Antibody variants against a Bacteroidota HMA domain-containing protein

The target was an HMA domain-containing protein from Bacteroidota: MNTVFTIEPGVEVLVFRTNIRFKKDLRQVSAALDNTPGIRRWNVDREDTDKVLRIESTRLQPADIIQLITAAGFHCEELPE

The starting antibody Fv was: VH: QVQLQESGPGLVKPSETLSLTCTVSGFINEWDRLHWVRQAPGKGLEWLGVIFYDGSTGYNTPFTSRLTISVDTSKNQFSLKLSSVTAADTAVYYCARDDLTSPFHWGQGTLVTVSS VL: EIVLTQSPDFQSVTPKEKVTITCRASQSVGKSLHWYQQKPDQSPKLLIKSASTLESGIPSRFSGSGSGTDFTLTINSLEAEDAATYYCQQDFSYPLTFGQGTKLEIK

A model of the two together, with the target as the first chain:
């Protein structure tokens, strides 16, 4: 998903390929991501073949997101810019 | 710059409810996170909880049964109520504010003593 | 809950010397680790944000480094005014937690 909107200064968008597919998967992912103060917003485009996870953050690195998603039981890899 | 100021009674009797208000000199914005932290005399810093602009909260585990944090964005205030206090709740109480780009901006702190 | 363990708990230091304080997290916090200075009867004051970014207005003798689980605050040439208690704090996950503090005194 490609969303264009106004972003506060210092907020970066990180995008990942995942296997987050089902509504029940979103509950597990939500438990991890919503408990992370550094994430402003997130969403998953489950209709996309890559199941793209989009993260708005100011100070998290891709490795932090990969750690969170992998710990929640899902595949997660950074997509190229 | 945005400043935070705690207010409330400095003396509370055991078993009663400790009640504090924090006034934010600017506006409380939708991206602000509003926190309470305390420090017992001579001790370290202890995070109590957070409230978001929409009124949702998160409390540190030891306080989940006694702590209520609320926000009134029209008054630029948020508050703490800690029920059933004991001498162990004697501390300096700080309000604090952070957002996605900045760590805590602290109030001046207010000492609350729990004593008969 | 992420536990932050500082070392040392206390240190008496000669002016002009280098001081190193460490903070170890029980699990990775990425770079979501901040350092505060607290003098007696004052609120904590932000020194270093996001592991290594010096806050505006803080003297350049302060620096921070690390990521993941091991973090260091360094004061390269201690001044008398640096006598204080120093805390690390993580905001990687709730609950937010602080180290137990490191008290610095001047010899």
């Amino acid at each position: 998903m490609n969303t264009v909107f106004t972003i506060e200064p210092g907020v970066e968008v990180l995008v990942f390929r995942t296997n987050i597919r089902f509504k029940k998967d979103l509950r597990q992912v939500s438990a991890a991501l919503d408990n992370t103060p550094g994430i402003r917003r997130w969403n998953v485009d489950r209709e996309d073949t890559d199941k793209v996870l989009r993260i708005e953050s100011t100070r998290l690195q891709p490795a932090d997101i990969i750690q969170l998603i992998t710990a929640a039981g899902f595949h997660c890899e950074e997509l190229p810019e | 710059q945005v400043q935070l100021q705690e207010s409330g009674p400095g003396l509370v009797k055991p078993s009663e409810t400790l009640s504090l208000t924090c006034t934010v000199s600017g506006f409380i914005n939708e991206w602000d996170r509003l926190h309470w932290v305390r420090q017992a005399p001579g001790k370290g810093l202890e995070w109590l909880g957070v409230i978001f602009y929409d009124g949702s909260t998160g409390y540190n585990t030891p306080f989940t049964s006694r702590l209520t944090i609320s926000v009134d964005t029209s008054k630029n205030q948020f508050s703490l109520k800690l029920s059933s206090v004991t001498a162990a709740d004697t501390a300096v109480y700080y309000c604090a504010r952070d957002d996605l780009t900045s760590p805590f901006h602290w109030g001046q702190g207010t000492l609350v003593t729990v004593s008969s | 809950e992420i536990v932050l363990t500082q070392s040392p708990d206390f240190q008496s230091v000669t002016p002009k010397e280098k001081v190193t304080i460490t903070c170890r997290a029980s699990q990775s916090v990425g770079k979501s680790l901040h350092w505060y200075q607290q003098k007696p009867d004052q609120s904590p004051k932000l020194l270093i944000k996001s592991a290594s970014t010096l806050e505006s207005g803080i003297p350049s003798r302060f620096s921070g480094s690390g990521s993941g689980t091991d973090f260091t605050l360094t004061i390269n040439s201690l001044e008398a005014e640096d006598a204080a208690t120093y805390y690390c704090q993580q905001d990687f996950s709730y609950p937010l937690t602080f180290g137990q503090g490191t008290k610095l005194e001047i010899k």

All structures here were modeled, and every effect on binding is a prediction drawn from them, not a measurement.

1. The first variant carried L:p.Leu96Phe in CDR-L3 (L: and H: mark the light and heavy chains, each numbered sequentially; target residues have no prefix). L:Leu96 only grazed Pro37. The result was a large predicted loss, so the starting design remained the current lead. The variant could not be placed reliably on the target, perhaps because the larger ring crowded its neighbors.

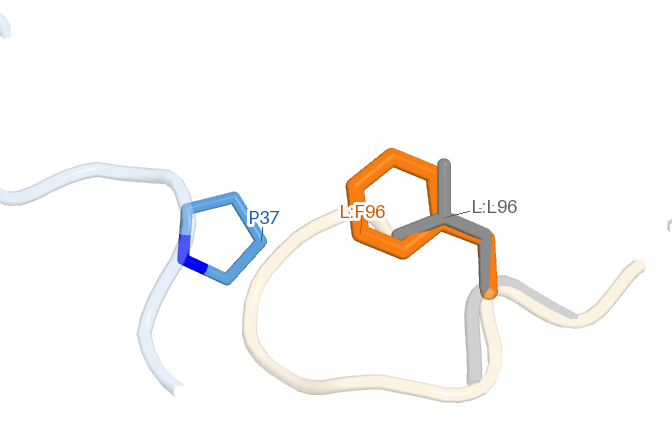
L:p.Leu96Phe near Pro37, overlaid on the earlier pose, with the old side chain gray, the new one orange and target residues blue. Each close-up shows one of several predicted models, with close polar atoms joined by dashes; some don't hold up in repeat predictions, and the text doesn't count them.

2. L:p.Asp91Asn changed a CDR-L3 residue that formed a salt bridge with Arg59. Predicted binding was sharply reduced, and no dependable binding mode emerged. Asparagine is close to aspartate in size but neutral, which suggests that the negative charge was what mattered.

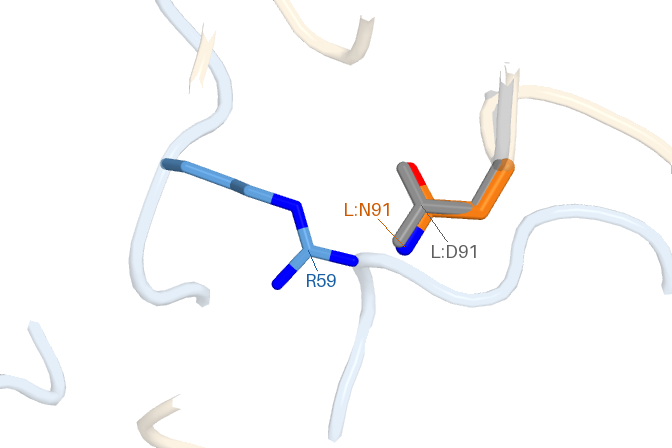
L:p.Asp91Asn beside Arg59, overlaid on the earlier pose.

3. L:p.Tyr94Gly removed a CDR-L3 side chain that rested against Asn35 and Pro37; the tyrosine's backbone also hydrogen-bonded to Asn35. The mutation was predicted to destabilize the complex severely. The antibody's position became uncertain, plausibly because glycine offers little packing surface and loosens the backbone.

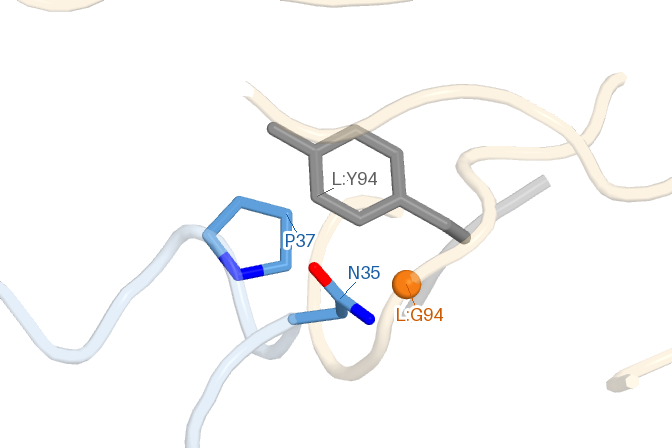
L:p.Tyr94Gly with Asn35 and Pro37.

4. L:p.Tyr94His put a different aromatic ring at the same contact with Asn35 and Pro37. A large predicted loss followed. No trustworthy arrangement was found, so aromatic character alone was apparently not enough.

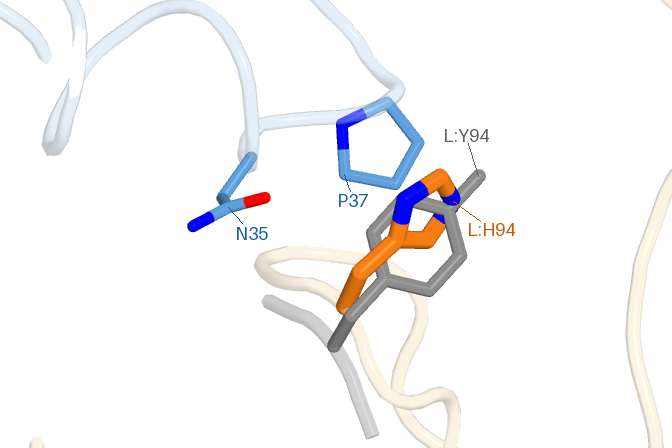
L:p.Tyr94His beside Asn35 and Pro37.

5. With L:p.Tyr94Ile, an aliphatic residue replaced the tyrosine lying against Asn35 and Pro37. Predicted binding fell steeply, and the modeled complex was unreliable. Isoleucine branches close to the main chain and may have disfavored the backbone shape needed to pair with Asn35.

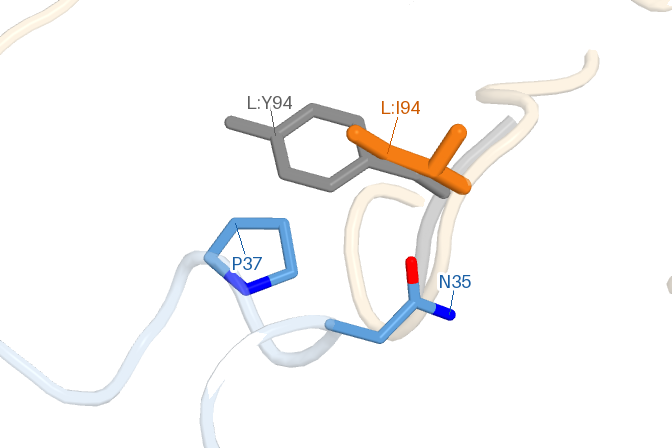
L:p.Tyr94Ile with Asn35 and Pro37, overlaid on the earlier pose.

6. H:p.Arg33Leu/L:p.Phe92Leu altered both chains. H:Arg33 in CDR-H1 had hydrogen-bonded to the backbone of Pro37, while L:Phe92 in CDR-L3 had nestled against Leu60, Asp64 and Leu68. The pair was predicted to destabilize the complex greatly, leaving no clear docking geometry. Lost aromatic packing was one possible cause, but the effects of the two mutations could not be separated.

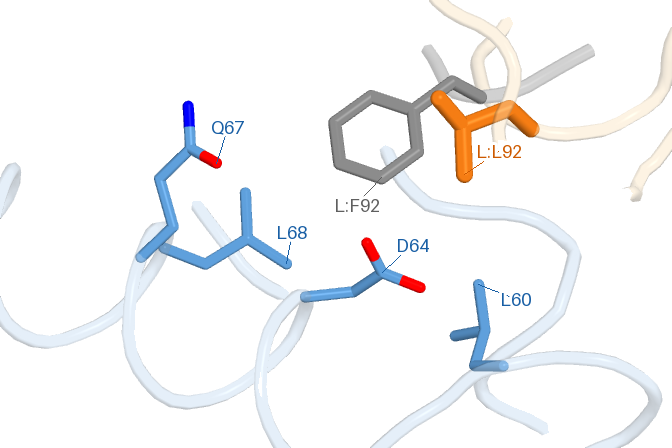
L:p.Phe92Leu among Leu60, Asp64, Gln67 and Leu68.

7. H:p.Arg33Tyr replaced the arginine that bonded to the Pro37 backbone, with no accompanying mutation. Predicted binding was reduced, and the starting design was still the current lead. The new contacts could not be assigned with confidence; a rigid, bulky ring may have fitted poorly where arginine could bend.

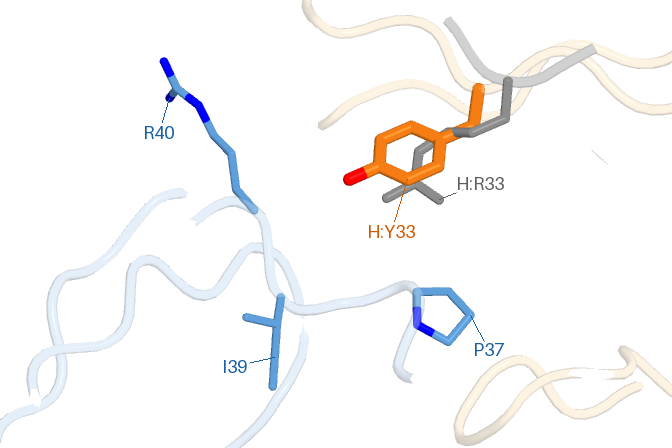
H:p.Arg33Tyr near Pro37, Ile39 and Arg40.

8. H:p.Arg33Leu/H:p.Ser102Thr changed the same partner of Pro37 along with a CDR-H3 serine that had no consistent target contact. The outcome was a predicted gain, and this variant became the current lead. H:Leu33 lightly touched Pro37 and Arg40, and H:Thr102 brushed Arg59. Elsewhere, H:Asp98 gained a salt bridge with Arg59, H:Pro103 settled against that arginine and H:Trp31 met Pro9, while H:Leu100 lost a backbone hydrogen bond to Thr58. Removing a positive charge near Arg40 may have helped CDR-H3 seat against the target's arginines, although neither mutation could be credited alone.

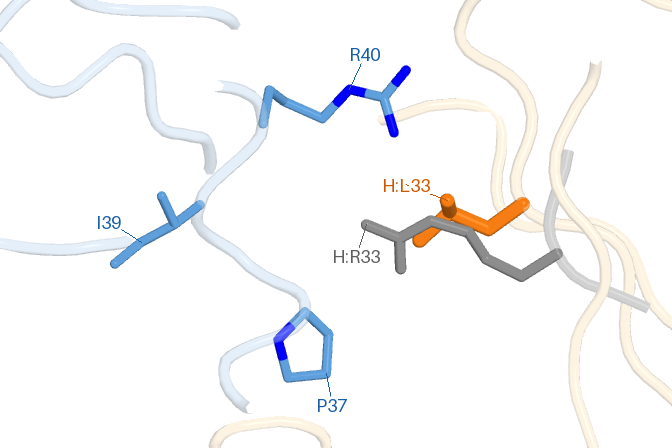
H:p.Arg33Leu near Pro37, Ile39 and Arg40.

9. L:p.Tyr94Asp placed an acid where tyrosine contacted Asn35 and Pro37. Relative to the new current lead, this was a large predicted loss, with no convincing placement on the target. A carboxylate may have been costly to shield from water, or repelled by nearby Asp34.

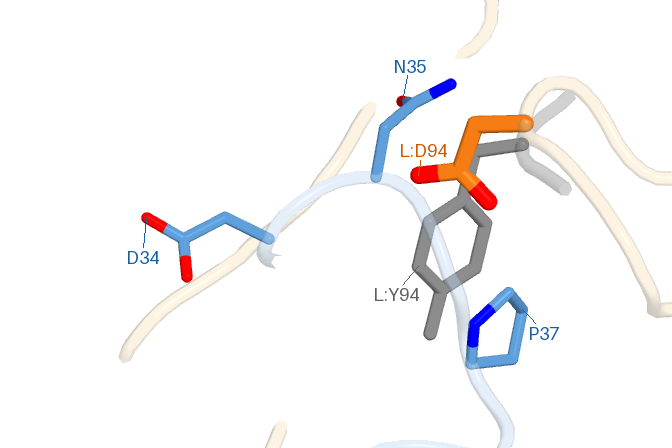
L:p.Tyr94Asp with Asp34, Asn35 and Pro37, overlaid on the earlier pose.

10. H:p.Leu100Ser shortened a CDR-H3 residue that lay against Glu8, Arg40 and Thr58 and hydrogen-bonded through its backbone to Arg59. Predicted binding was improved, and the mutation joined the current lead. H:Ser100 kept the bond to Arg59 and added one to the backbone of Pro9, though H:Trp31 no longer leaned on that proline. A small hydroxyl side chain probably suited these polar surroundings better than leucine did.

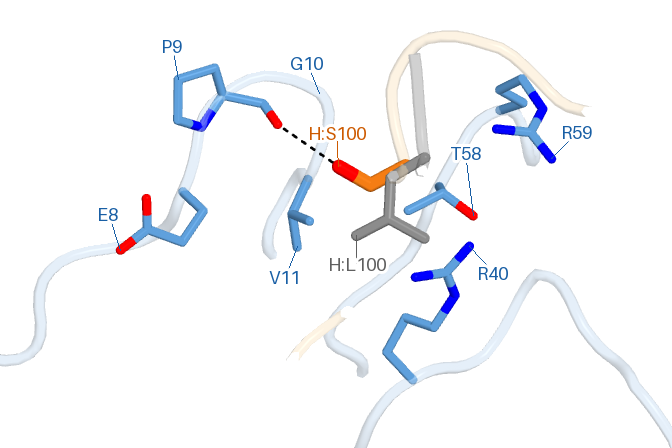
H:p.Leu100Ser among Glu8, Pro9, Gly10, Val11, Arg40, Thr58 and Arg59.

11. H:p.Asp98Glu lengthened the CDR-H3 acid that formed salt bridges with Arg40 and Arg59. It was predicted to destabilize the complex and was not kept. Glutamate paired with Arg59 but lost Arg40, suggesting that the extra methylene moved the charge away from the spot where both arginines could share it.

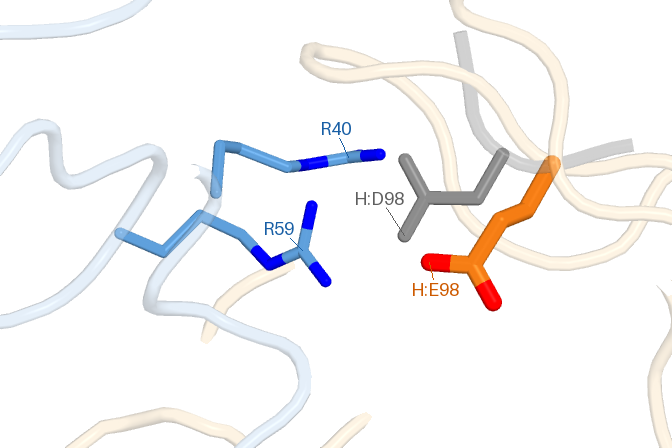
H:p.Asp98Glu with Arg40 and Arg59.

12. L:p.Phe92Arg exchanged the ring covering Leu60, Asp64 and Leu68 for a long, positive side chain. Predicted binding was greatly reduced. The antibody shifted on the target, with L:Arg92 making a backbone-to-backbone hydrogen bond with Val13 and a salt bridge with Glu78. The leucines of the original patch probably accommodated the charge poorly, and the new polar contacts did not compensate.

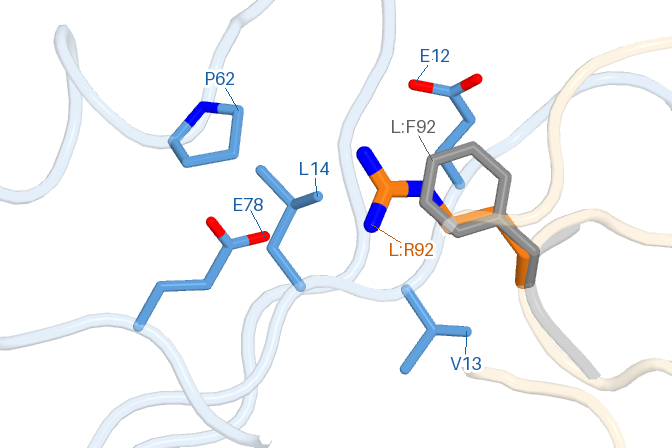
L:p.Phe92Arg with Glu12, Val13, Leu14, Pro62 and Glu78, the earlier binder overlaid on the new pose.

13. H:p.Ser100Asp introduced a charge at the serine that bonded to Pro9 and Arg59. The predicted loss was large, and the model gave no reliable complex. Despite the arginines nearby, aspartate may have been a poor match because it cannot donate a side-chain hydrogen bond to a backbone carbonyl such as that of Pro9.

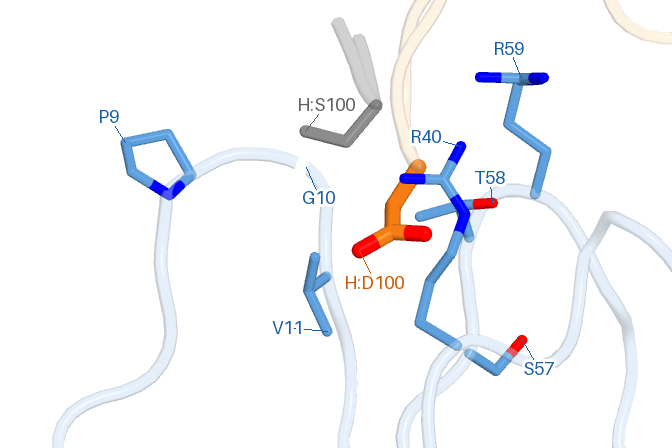
H:p.Ser100Asp near Pro9, Gly10, Arg40, Thr58 and Arg59, overlaid on the earlier pose.

14. H:p.Trp31Leu/L:p.Tyr94Asn replaced two aromatic residues. H:Trp31 in CDR-H1 had rested on Glu8 and bonded through its backbone to Arg40, while L:Tyr94 had engaged Asn35 and Pro37. Predicted binding was essentially unchanged, and the current lead was retained. H:Leu31 kept the backbone bond and lay against Val11 and Arg41, and H:Ser100 traded its hydrogen bond to Pro9 for one to Arg40. L:Asn94 preserved the backbone pairing with Asn35 and the packing against Asn35 and Pro37. Neither ring seemed indispensable in this combination, although one mutation could have offset the other.

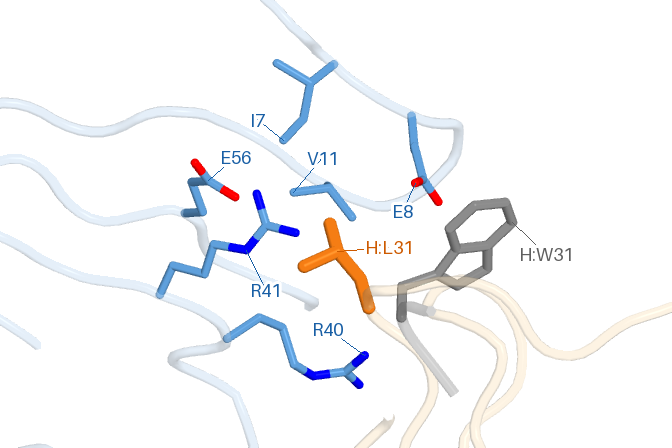
H:p.Trp31Leu among Ile7, Glu8, Val11, Arg40, Arg41 and Glu56.

15. L:p.Ser93Asp altered a CDR-L3 serine that only skimmed Asn35 and Pro37. The mutation was predicted to destabilize the complex strongly. Aspartate made the same faint contacts, and H:Trp31 regained its packing with Pro9, so the contacts did not explain the result. An unpaired charge at the interface was one possibility.

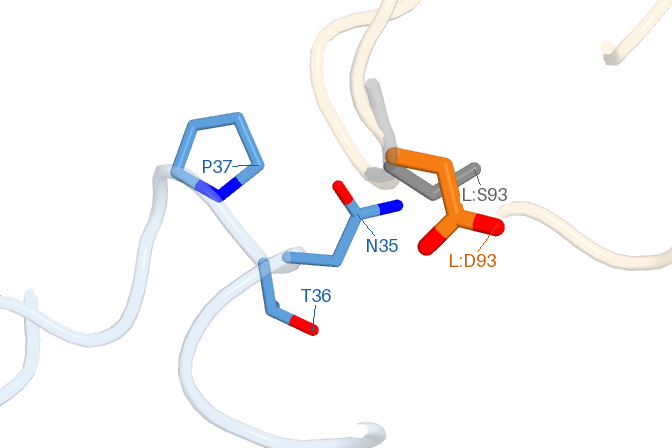
L:p.Ser93Asp beside Asn35, Thr36 and Pro37.

16. L:p.Phe92Thr substituted a small polar residue for the ring on Leu60, Asp64 and Leu68. A predicted loss resulted. Threonine merely grazed Asn35, Thr36 and Pro37, while H:Trp31 picked up Ile7. The new side chain was probably too short to cover the leucine patch.

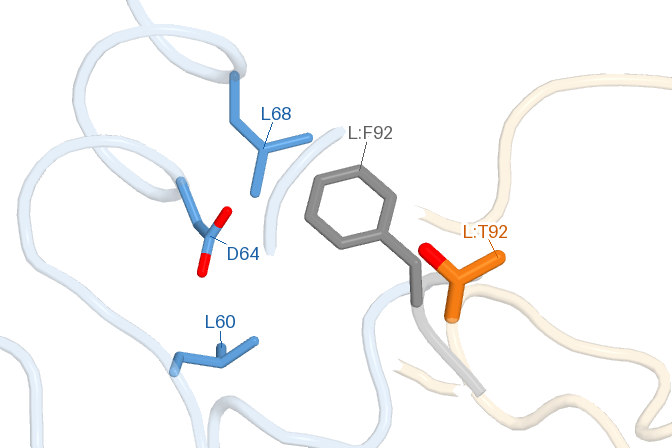
L:p.Phe92Thr with Leu60, Asp64 and Leu68.

17. H:p.Phe52Arg changed a CDR-H2 residue that had no persistent contact with the target. It was predicted to stabilize the complex and was carried into the current lead. H:Arg52 just reached Asp34; meanwhile H:Trp31 gained a hydrogen bond to Glu56 and H:Ser100 lost its bond to Pro9. Attraction between opposite charges may have contributed, but no salt bridge with Asp34 was seen, so that explanation remained tentative.

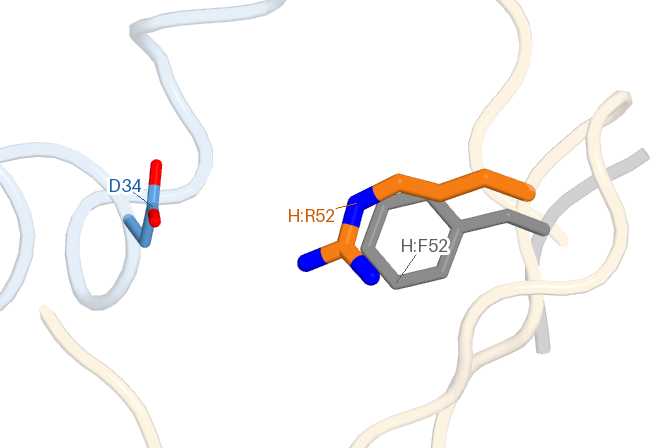
H:p.Phe52Arg near Asp34.

18. H:p.Leu33Val/L:p.Gly30Met shortened the leucine that by then sat against Pro37 and Arg40, and enlarged a CDR-L1 glycine in marginal contact with Asp64. Predicted binding was reduced, and neither mutation was kept. H:Val33 held on to Arg40 but lost Pro37. L:Met30 met Asp64 and Gln67, and H:Ser100 met Thr58, but L:Phe92 lost its packing with Leu60 and Asp64. Valine may have been too short, or methionine may have displaced the phenylalanine; the pair did not distinguish these causes.

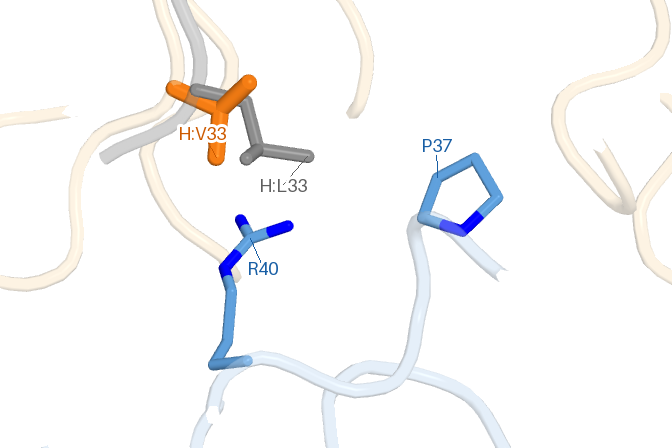
H:p.Leu33Val with Pro37 and Arg40.

The best design overall was variant 17, which carried H:p.Arg33Leu/H:p.Phe52Arg/H:p.Leu100Ser/H:p.Ser102Thr and an unchanged light chain. It showed a large predicted gain over the start, and its interface was modeled with confidence.

Its sequence was: VH: QVQLQESGPGLVKPSETLSLTCTVSGFINEWDLLHWVRQAPGKGLEWLGVIRYDGSTGYNTPFTSRLTISVDTSKNQFSLKLSSVTAADTAVYYCARDDSTTPFHWGQGTLVTVSS VL: EIVLTQSPDFQSVTPKEKVTITCRASQSVGKSLHWYQQKPDQSPKLLIKSASTLESGIPSRFSGSGSGTDFTLTINSLEAEDAATYYCQQDFSYPLTFGQGTKLEIK

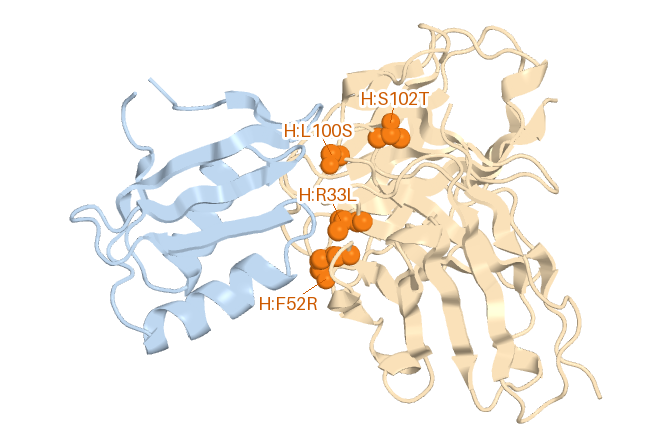
The whole final complex, with the target pale blue, the binder pale orange and side chains that differ from the start as orange spheres.

Taken together, the predictions favored a binder that met the target's arginines with well-placed acids. L:Asp91 paired with Arg59, and H:Asp98 bridged Arg40 and Arg59; neutralizing the first or lengthening the second brought a predicted loss. H:Glu30 also paired with Arg41 and H:Pro103 lay against Arg59 in the final model, though neither was varied.

For packing, the predictions favored phenylalanine at L:92, over Leu60, Asp64 and Leu68, and leucine at H:33, against Pro37 and Arg40, the latter adopted together with H:Thr102. H:Trp31 covered Ile7, Glu8, Val11 and Arg40, while L:Tyr94 provided backbone pairing with Asn35 and packing against Pro37. Leucine and asparagine, respectively, were tolerated at these two positions when introduced together. A small, neutral hydrogen-bonding residue was preferred at H:100, and arginine was preferred to phenylalanine at H:52, near Asp34.

The predictions argued against adding acids indiscriminately, since aspartate at L:93, L:94 or H:100 gave large predicted losses. They also disfavored phenylalanine at L:96, tyrosine at H:33, arginine or threonine at L:92, and glycine, histidine or isoleucine at L:94.